Client: The target is anaphase-promoting complex subunit 4 WD40 domain-containing protein: MAVCGSGTQLQAADRTIKVWRAHDGVLCRTLQGHGHWVNTMALSTDYALRTGAFEPAEATVNAQDLQGSLQELKERALSRYNLVRGQGPERLVSGSDDFTLFLWSPAEDKKPLARMTGHQALINQVLFSPDSRIVASASFDKSIKLWDGRTGRYLASLRGHVAAVYQIAWSADSRLLVSGTSDSTLKVWDVKAQKLTTDLPGHADEVYAVDWSPDGQRVASGGKDKCLRMSLIKEFGACPPEMKMRTNFIFY

The starting nanobody, numbered sequentially, is: QVQLVESGGGLVQAGGSLRLSCAASGSITDRNSMGWYRQAPGKERELVAAITDGGVTRYADSVKGRFTISRDNAKNTVYLQMNSLKPEDTAVYYCNFIQRLPGPPPPPAAEYWGKGTPVTVSS

Modelled complex:
């Protein structure tokens, strides 16, 4: 049995996830258990890996200022990664057309930590919150479900959409989710309160893609109406101005 | 486009059986799920049973052991065998078809619904 350390890479296949050692490409493990195609997966450390040493407000660091501080930036990135990973191994969540999620520890074991059931239709997307404490899943069953990020235990369902939930995105502070659906609207949810907070201005047709700006001030969305929209998030009770950029989003 | 043709509903006495079928036709991909949902008056539409092209099934707790979902992949037809029917099973039953379209992960999907077939279970 090969031992996989840090720096692993993951590949979803029909019903399995392959775990590779990054530096030499050796196949370490195959994660089996899903009864259908694995469509989506997320690591507990994805946000920390994507952002490195930077908090959203620090996006303007000058490259010249970085030379003397590159070791400091590397140390900050590692510290943020380890904080998000915590005391245990990295965790992976996967979502499948078999209506289930699994929680895994891919560096340590081929057996899942949890099988997460409850969705009534196929899973479109799974994500860890940036702080890795919560998993969110979006499904054709019109719900978003929240799960404990360490144990996989069910926490809550976010209800309010009348159509399939295609995509979700976490705000950088792990506080908010935005969701896009075939009901043409975007919804913002307060995760701690488990409540809808805002209906954002939507699209003329289905919403296929959503994301937050790094500073949490804007939500980008795209849909079947062939529009890219940028919505400014303001205090509740204020209607954010719609910013519209025309771009064809075709999801591959 | 996918078209769905449902059949098999109607009136039946409690304890009886019905078999629903739904045939899908049109531009069908090899990654799909078919199933049945139902909606009773004054209630929300709920999953009854679903089955993937690979044969993975899921049932609502209220019908487990009484209903059986199956499919014929060659005909793209899903069947729901409903046994030991109860008055609580009275609802309009809708065929559901969801398929993944070509694309990078996560691939987009399209959802289709039948027009519904009424099932009434008399006591």
């Amino acid at each position: 049995m090969a031992v996989c350390g840090s720096g692993t890479q993951l590949q979803a296949a029909d019903r399995t996830i392959k775990v590779w050692r990054a530096h030499d490409g050796v196949l370490c493990r195959t994660l089996q258990g899903h009864g259908h195609w694995v469509n989506t997966m997320a690591l507990s450390t994805d946000y920390a890996l994507r952002t490195g040493a930077f908090e959203p407000a620090e996006a303007t660091v000058n490259a010249q200022d970085l030379q003397g501080s590159l070791q400091e930036l590397k140390e900050r990135a590692l510290s943020r990664y380890n904080l998000v990973r915590g005391q245990g191994p990295e965790r992976l969540v996967s979502g499948s057309d078999d209506f289930t999620l699994f929680l895994w520890s891919p560096a340590e074991d081929k057996k899942p930590l949890a099988r997460m059931t409850g969705h009534q239709a196929l899973i479109n997307q799974v994500l860890f919150s940036p702080d890795s404490r919560i998993v969110a899943s979006a499904s054709f069953d019109k719900s978003i479900k929240l799960w404990d990020g360490r144990t996989g235990r069910y926490l809550a369902s976010l209800r309010g959409h009348v159509a399939a939930v295609y995509q979700i995105a976490w705000s950088a502070d792990s506080r908010l989710l935005v969701s896009g659906t075939s009901d043409s609207t975007l919804k913002v949810w307060d995760v701690k309160a488990q409540k809808l907070t805002t209906d954002l201005p939507g699209h003329a047709d289905e919403v296929y893609a959503v994301d937050w700006s790094p500073d949490g001030q804007r939500v980008a969305s795209g849909g079947k109406d062939k529009c890219l929209r940028m919505s400014l998030i303001k205090e509740f009770g204020a209607c954010p101005p719609e910013m519209k950029m025309r771009t064809n989003f075709i999801f591959y | 486009q996918v078209q769905l043709v449902e059949s098999g509903g109607g009136l039946v006495q409690a304890g009886g059986s019905l078999r629903l079928s739904c045939a899908a036709s049109g531009s069908i991909t090899d990654r799909n799920s078919m199933g049945w949902y139902r909606q009773a008056p004054g209630k929300e539409r709920e999953l009854v049973a679903a089955i993937t092209d690979g044969g993975v099934t899921r049932y609502a707790d209220s019908v487990k052991g009484r209903f059986t979902i199956s499919r014929d992949n060659a005909k793209n037809t899903v069947y729901l065998q409903m046994n030991s029917l109860k008055p609580e099973d009275t609802a309009v039953y809708y065929c559901n078809f969801i398929q993944r379209l070509p694309g990078p992960p996560p691939p987009p999907a399209a959802e289709y619904w039948g027009k519904g077939t009424p099932v009434t279970v008399s006591s």

Consultant: All structures and changes in binding here come from computation, not measurement.

Client: What does R31Q/I98F do? In CDR1, R31 packs on the target's W37, hydrogen-bonds to N39 and forms a salt bridge with D97. In CDR3, I98 touches target L122 and F140.

Consultant: Predicted binding is about the same. Q31 packs on target H36 and W37 and hydrogen-bonds to D97, while F98 adds A121. Binder L47 gains contacts, but R100 loses its bond to the target's I123 backbone. Gains and losses may cancel.

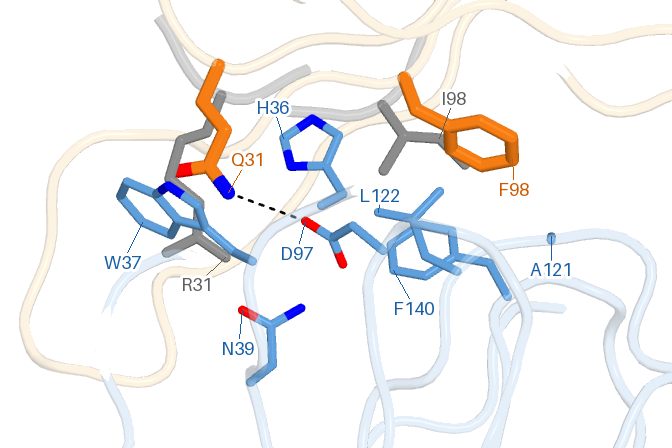
R31Q/I98F near target W37, D97, L122 and F140, with old side chains gray, new ones orange and target residues blue. Here and below, any dashes link polar atoms that lie close in one sampled model; the text follows the consensus of the predictions, so the two can differ.

Client: And R31→N alone, at the arginine contacting target W37, N39 and D97?

Consultant: The calculation is indifferent. N31 only grazes W37, so the arginine's polar contacts appear dispensable.

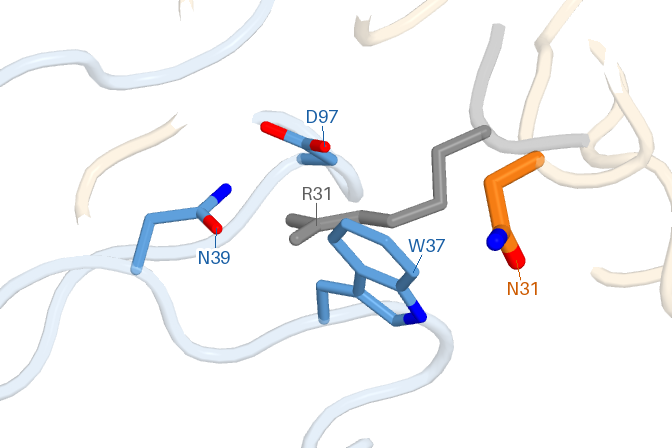
R31→N with target W37, N39 and D97.

Client: What about R100→N in CDR3? R100 packs on target D97 and L122, forms a salt bridge with D97, and hydrogen-bonds to N124 and the I123 backbone.

Consultant: That is predicted to destabilize the complex, and no reliable pose emerges. Asparagine probably lacks the reach and charge to tie those residues together.

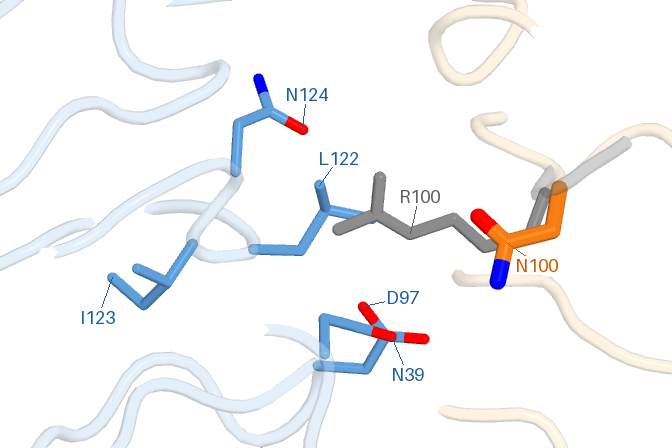
R100→N laid onto the earlier design's pose, with target D97, L122, I123 and N124.

Client: How does R58M/I98M fare? In CDR2, R58 rests on target F99 and hydrogen-bonds to the H119 backbone, while I98 touches L122 and F140.

Consultant: This mutant is expected to be a stronger binder and becomes the incumbent. M58 keeps F99 but loses the hydrogen bond, and M98 adds F99 and A121 to its contacts. Flexible, nonpolar methionine may suit this hydrophobic patch, though neither mutation can be credited alone.

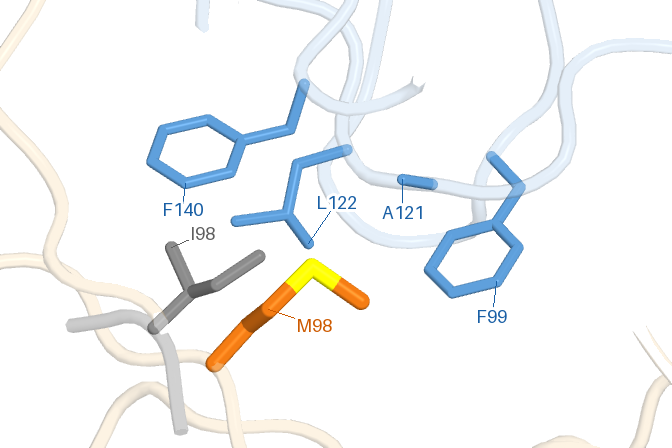
I98→M with target F99, A121, L122 and F140.

Client: What of R31L/P107A? R31 now touches target H36 as well as W37, N39 and D97, and P107 in CDR3 brushes N39.

Consultant: Predicted stability stays level with the incumbent's. L31 keeps H36 and W37 without the polar bonds, and binder A107 and P105 settle against W37. Again, position 31 seems to need no charge.

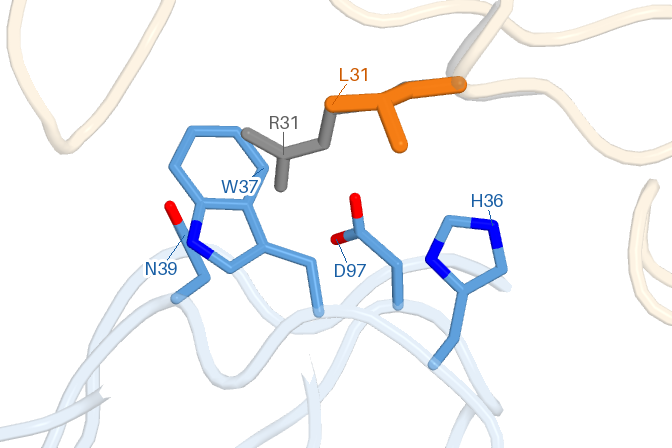
R31→L with target H36, W37, N39 and D97.

Client: And A109→I? This CDR3 alanine sits against target F140, its backbone hydrogen-bonded to Y166.

Consultant: The calculation disfavors it. I109 packs on L122 and F140, but the Y166 bond goes. Binder M98 also loses F99 and A121, and R100 its bond to I123, suggesting that the extra bulk displaces neighbors.

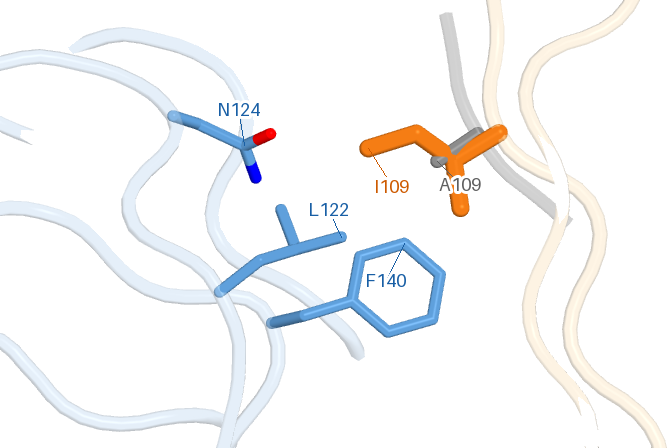
A109→I with target L122, N124 and F140.

Client: What happens with R100S/A109M? R100 bonds to target D97, I123 and N124, and A109 contacts F140 and Y166.

Consultant: It is expected to be a far weaker binder, with no dependable pose. Removing the arginine and enlarging the alanine may both hurt, as the single mutants suggest, but their shares are unknown.

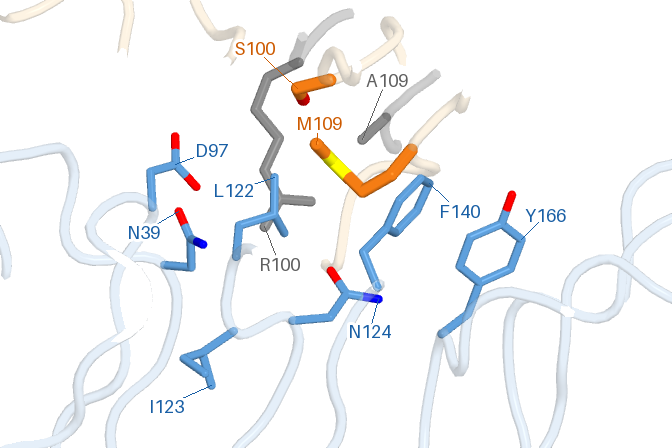
R100S/A109M with target D97, I123, N124, F140 and Y166.

Client: How about V56→T, where the CDR2 valine lies against target G35?

Consultant: This is predicted to stabilize the complex and is carried forward. T56 keeps the packing and hydrogen-bonds to the G35 backbone. Threonine is shaped much like valine, so its hydroxyl likely adds a bond without disturbing the fit.

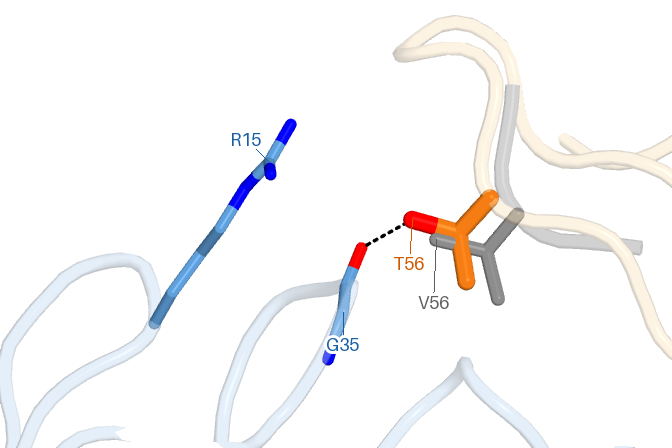
V56→T with target R15 and G35.

Client: And G54→Q? That CDR2 glycine hardly meets target R15.

Consultant: The calculation shows no real preference. Q54 packs on R15 and hydrogen-bonds to it, but holding two flexible side chains still may cost what the bond gains.

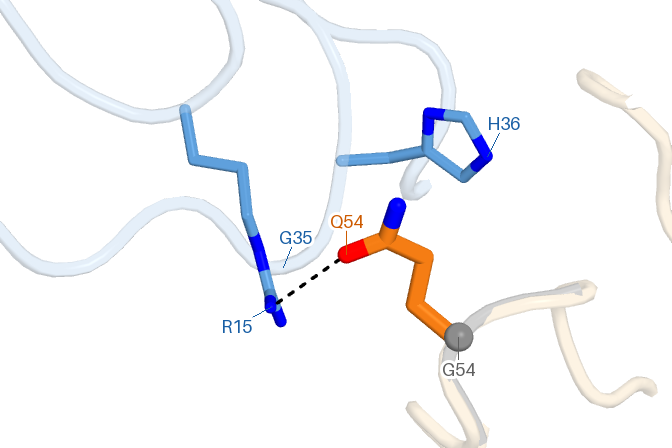
G54→Q with target R15, G35 and H36.

Client: What about P108→F, at a CDR3 proline that skims target Y166?

Consultant: Expected binding is essentially unchanged. F108 packs on target Y166 and Y208, and the contacts don't explain why this brings no gain.

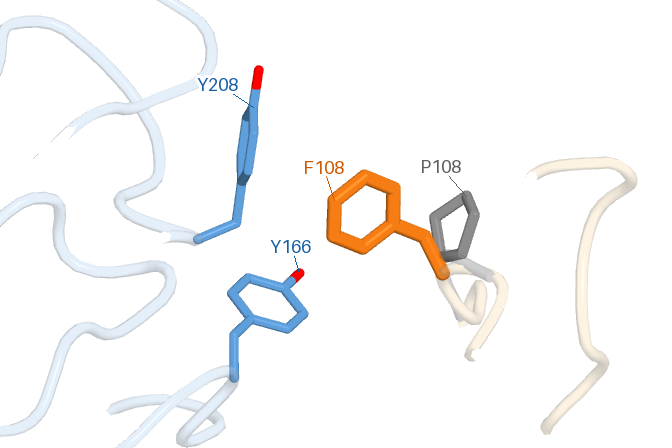
P108→F with target Y166 and Y208.

Client: And S33→M in CDR1? The serine makes only glancing contact with target F99 and L122.

Consultant: It comes out even in the calculation. M33 packs on both, but binder M98 loses target F140, so one contact may simply replace another.

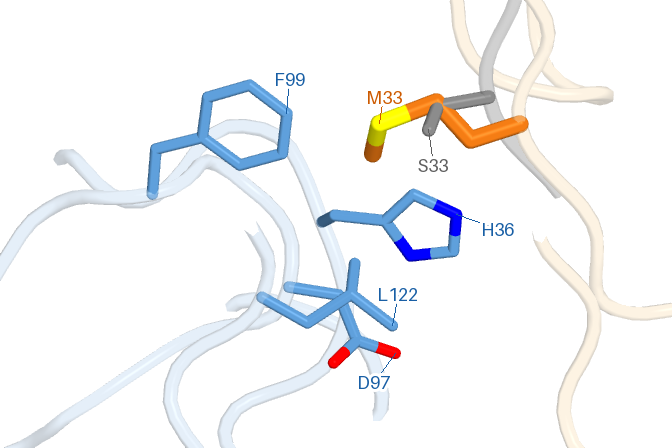
S33→M with target H36, D97, F99 and L122.

Client: What does M58R/P106R do? M58 now packs on target D98 and F99, and P106 in CDR3 grazes Q167.

Consultant: The pair is predicted to destabilize the complex. R58 keeps F99 and regains the H119 backbone bond but loses D98, while R106 only brushes target N39, T40 and N124. Lost methionine packing or a looser CDR3 could be responsible.

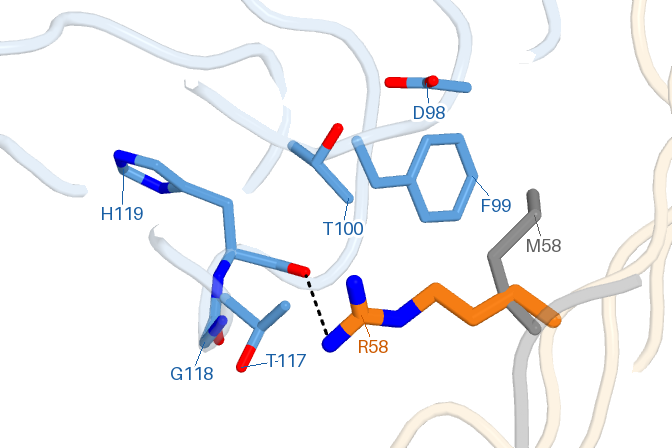
M58→R with target D98, F99 and H119.

Client: And E111→K, where the CDR3 glutamate packs on target F140?

Consultant: A weaker binder is expected. K111 hydrogen-bonds to the F140 backbone but no longer packs on that residue. The lost packing may matter, or positive charge may be unwelcome here.

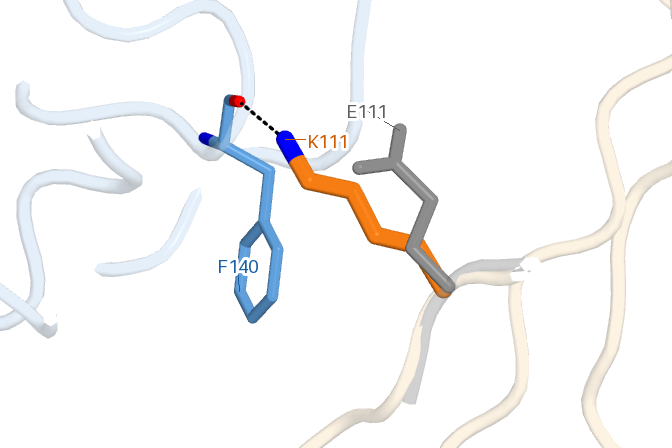
E111→K with target F140.

Client: How does T52→F fare? This CDR2 threonine touches target H36.

Consultant: The calculation favors it, making it the incumbent. F52 packs on H36, D98 and F99, and its broad ring probably covers surface that threonine cannot reach. Binder N32 gains a backbone bond to H36, and D53 trades its H36 bond for a salt bridge with target R15. The gain comes despite T56 losing its G35 bond and M58 its D98 contact.

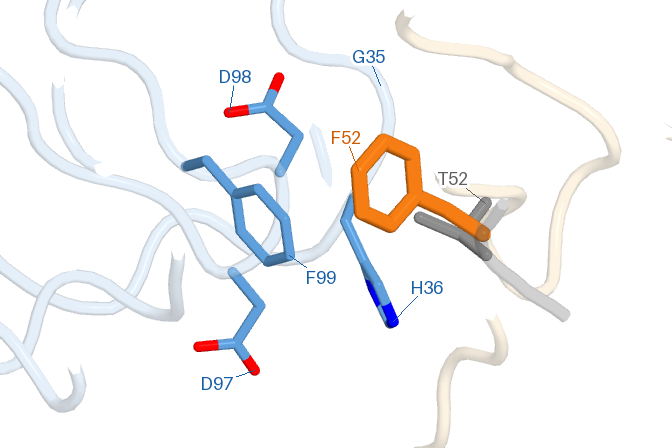
T52→F with target H36, D98 and F99.

Client: What about E111→P, at the glutamate resting on target F140?

Consultant: Predicted stability holds steady. P111 still packs on F140, though binder M98 loses target A121. Together with the lysine result, this suggests that the packing matters more than a negative charge.

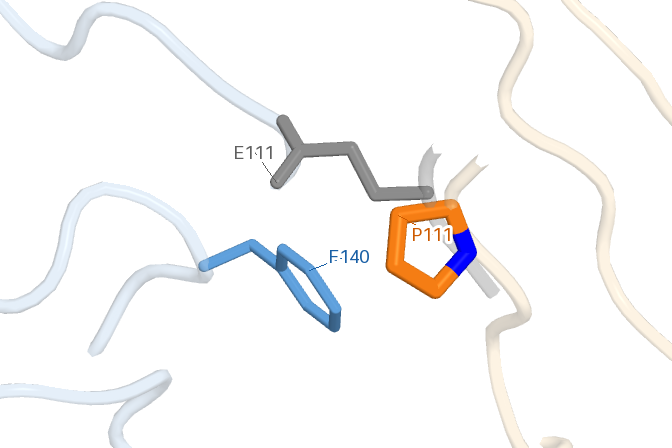
E111→P with target F140.

Client: And A50→V? This CDR2 alanine lies against target F99.

Consultant: That is predicted to destabilize the complex severely. V50 still packs on F99, and binder D53 regains its bond to target H36, so the contacts don't explain the drop. There may be no room for a branched side chain.

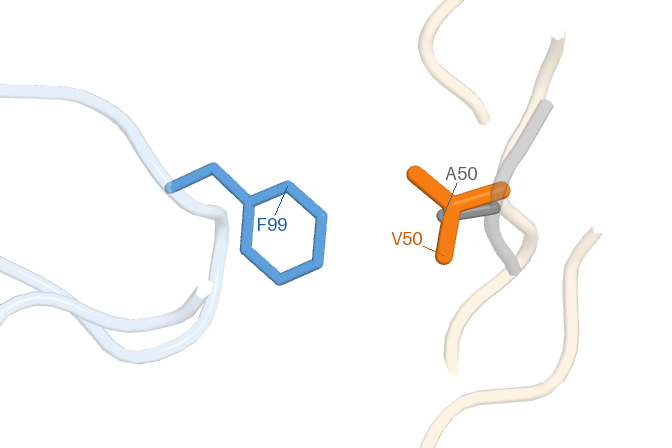
A50→V with target F99.

Client: Which design is best overall?

Consultant: The incumbent, carrying T52F/V56T/R58M/I98M. It is expected to be a far stronger binder than the start, with moderate confidence in the modelled interface.

Its sequence is: QVQLVESGGGLVQAGGSLRLSCAASGSITDRNSMGWYRQAPGKERELVAAIFDGGTTMYADSVKGRFTISRDNAKNTVYLQMNSLKPEDTAVYYCNFMQRLPGPPPPPAAEYWGKGTPVTVSS

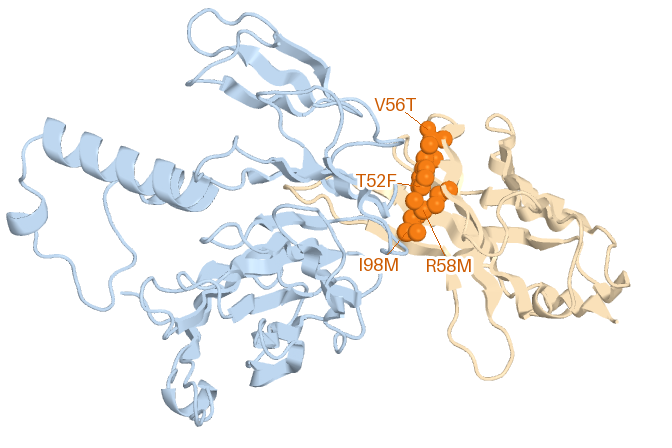
The whole final complex, with the target pale blue, the binder pale orange and side chains that differ from the start as orange spheres.

Client: What does this target want from a binder?

Consultant: The predictions favor arginine at binder position 100, linking target D97, I123 and N124, and nonpolar packing around target F99 and L122. That means an aromatic ring at binder position 52 and methionines at 58 and 98, supported as a pair. Threonine is favored at 56, although its hydrogen bond does not persist. Binder positions 50 and 109 do best with alanine, and 111 with a side chain that packs on target F140.

Position 31 tolerates variety, and extra contacts from 33, 54 or 108 bring no predicted gain. The calculations argue against shortening R100, adding bulk at 50 or 109, placing lysine at 111, or pairing arginines at 58 and 106.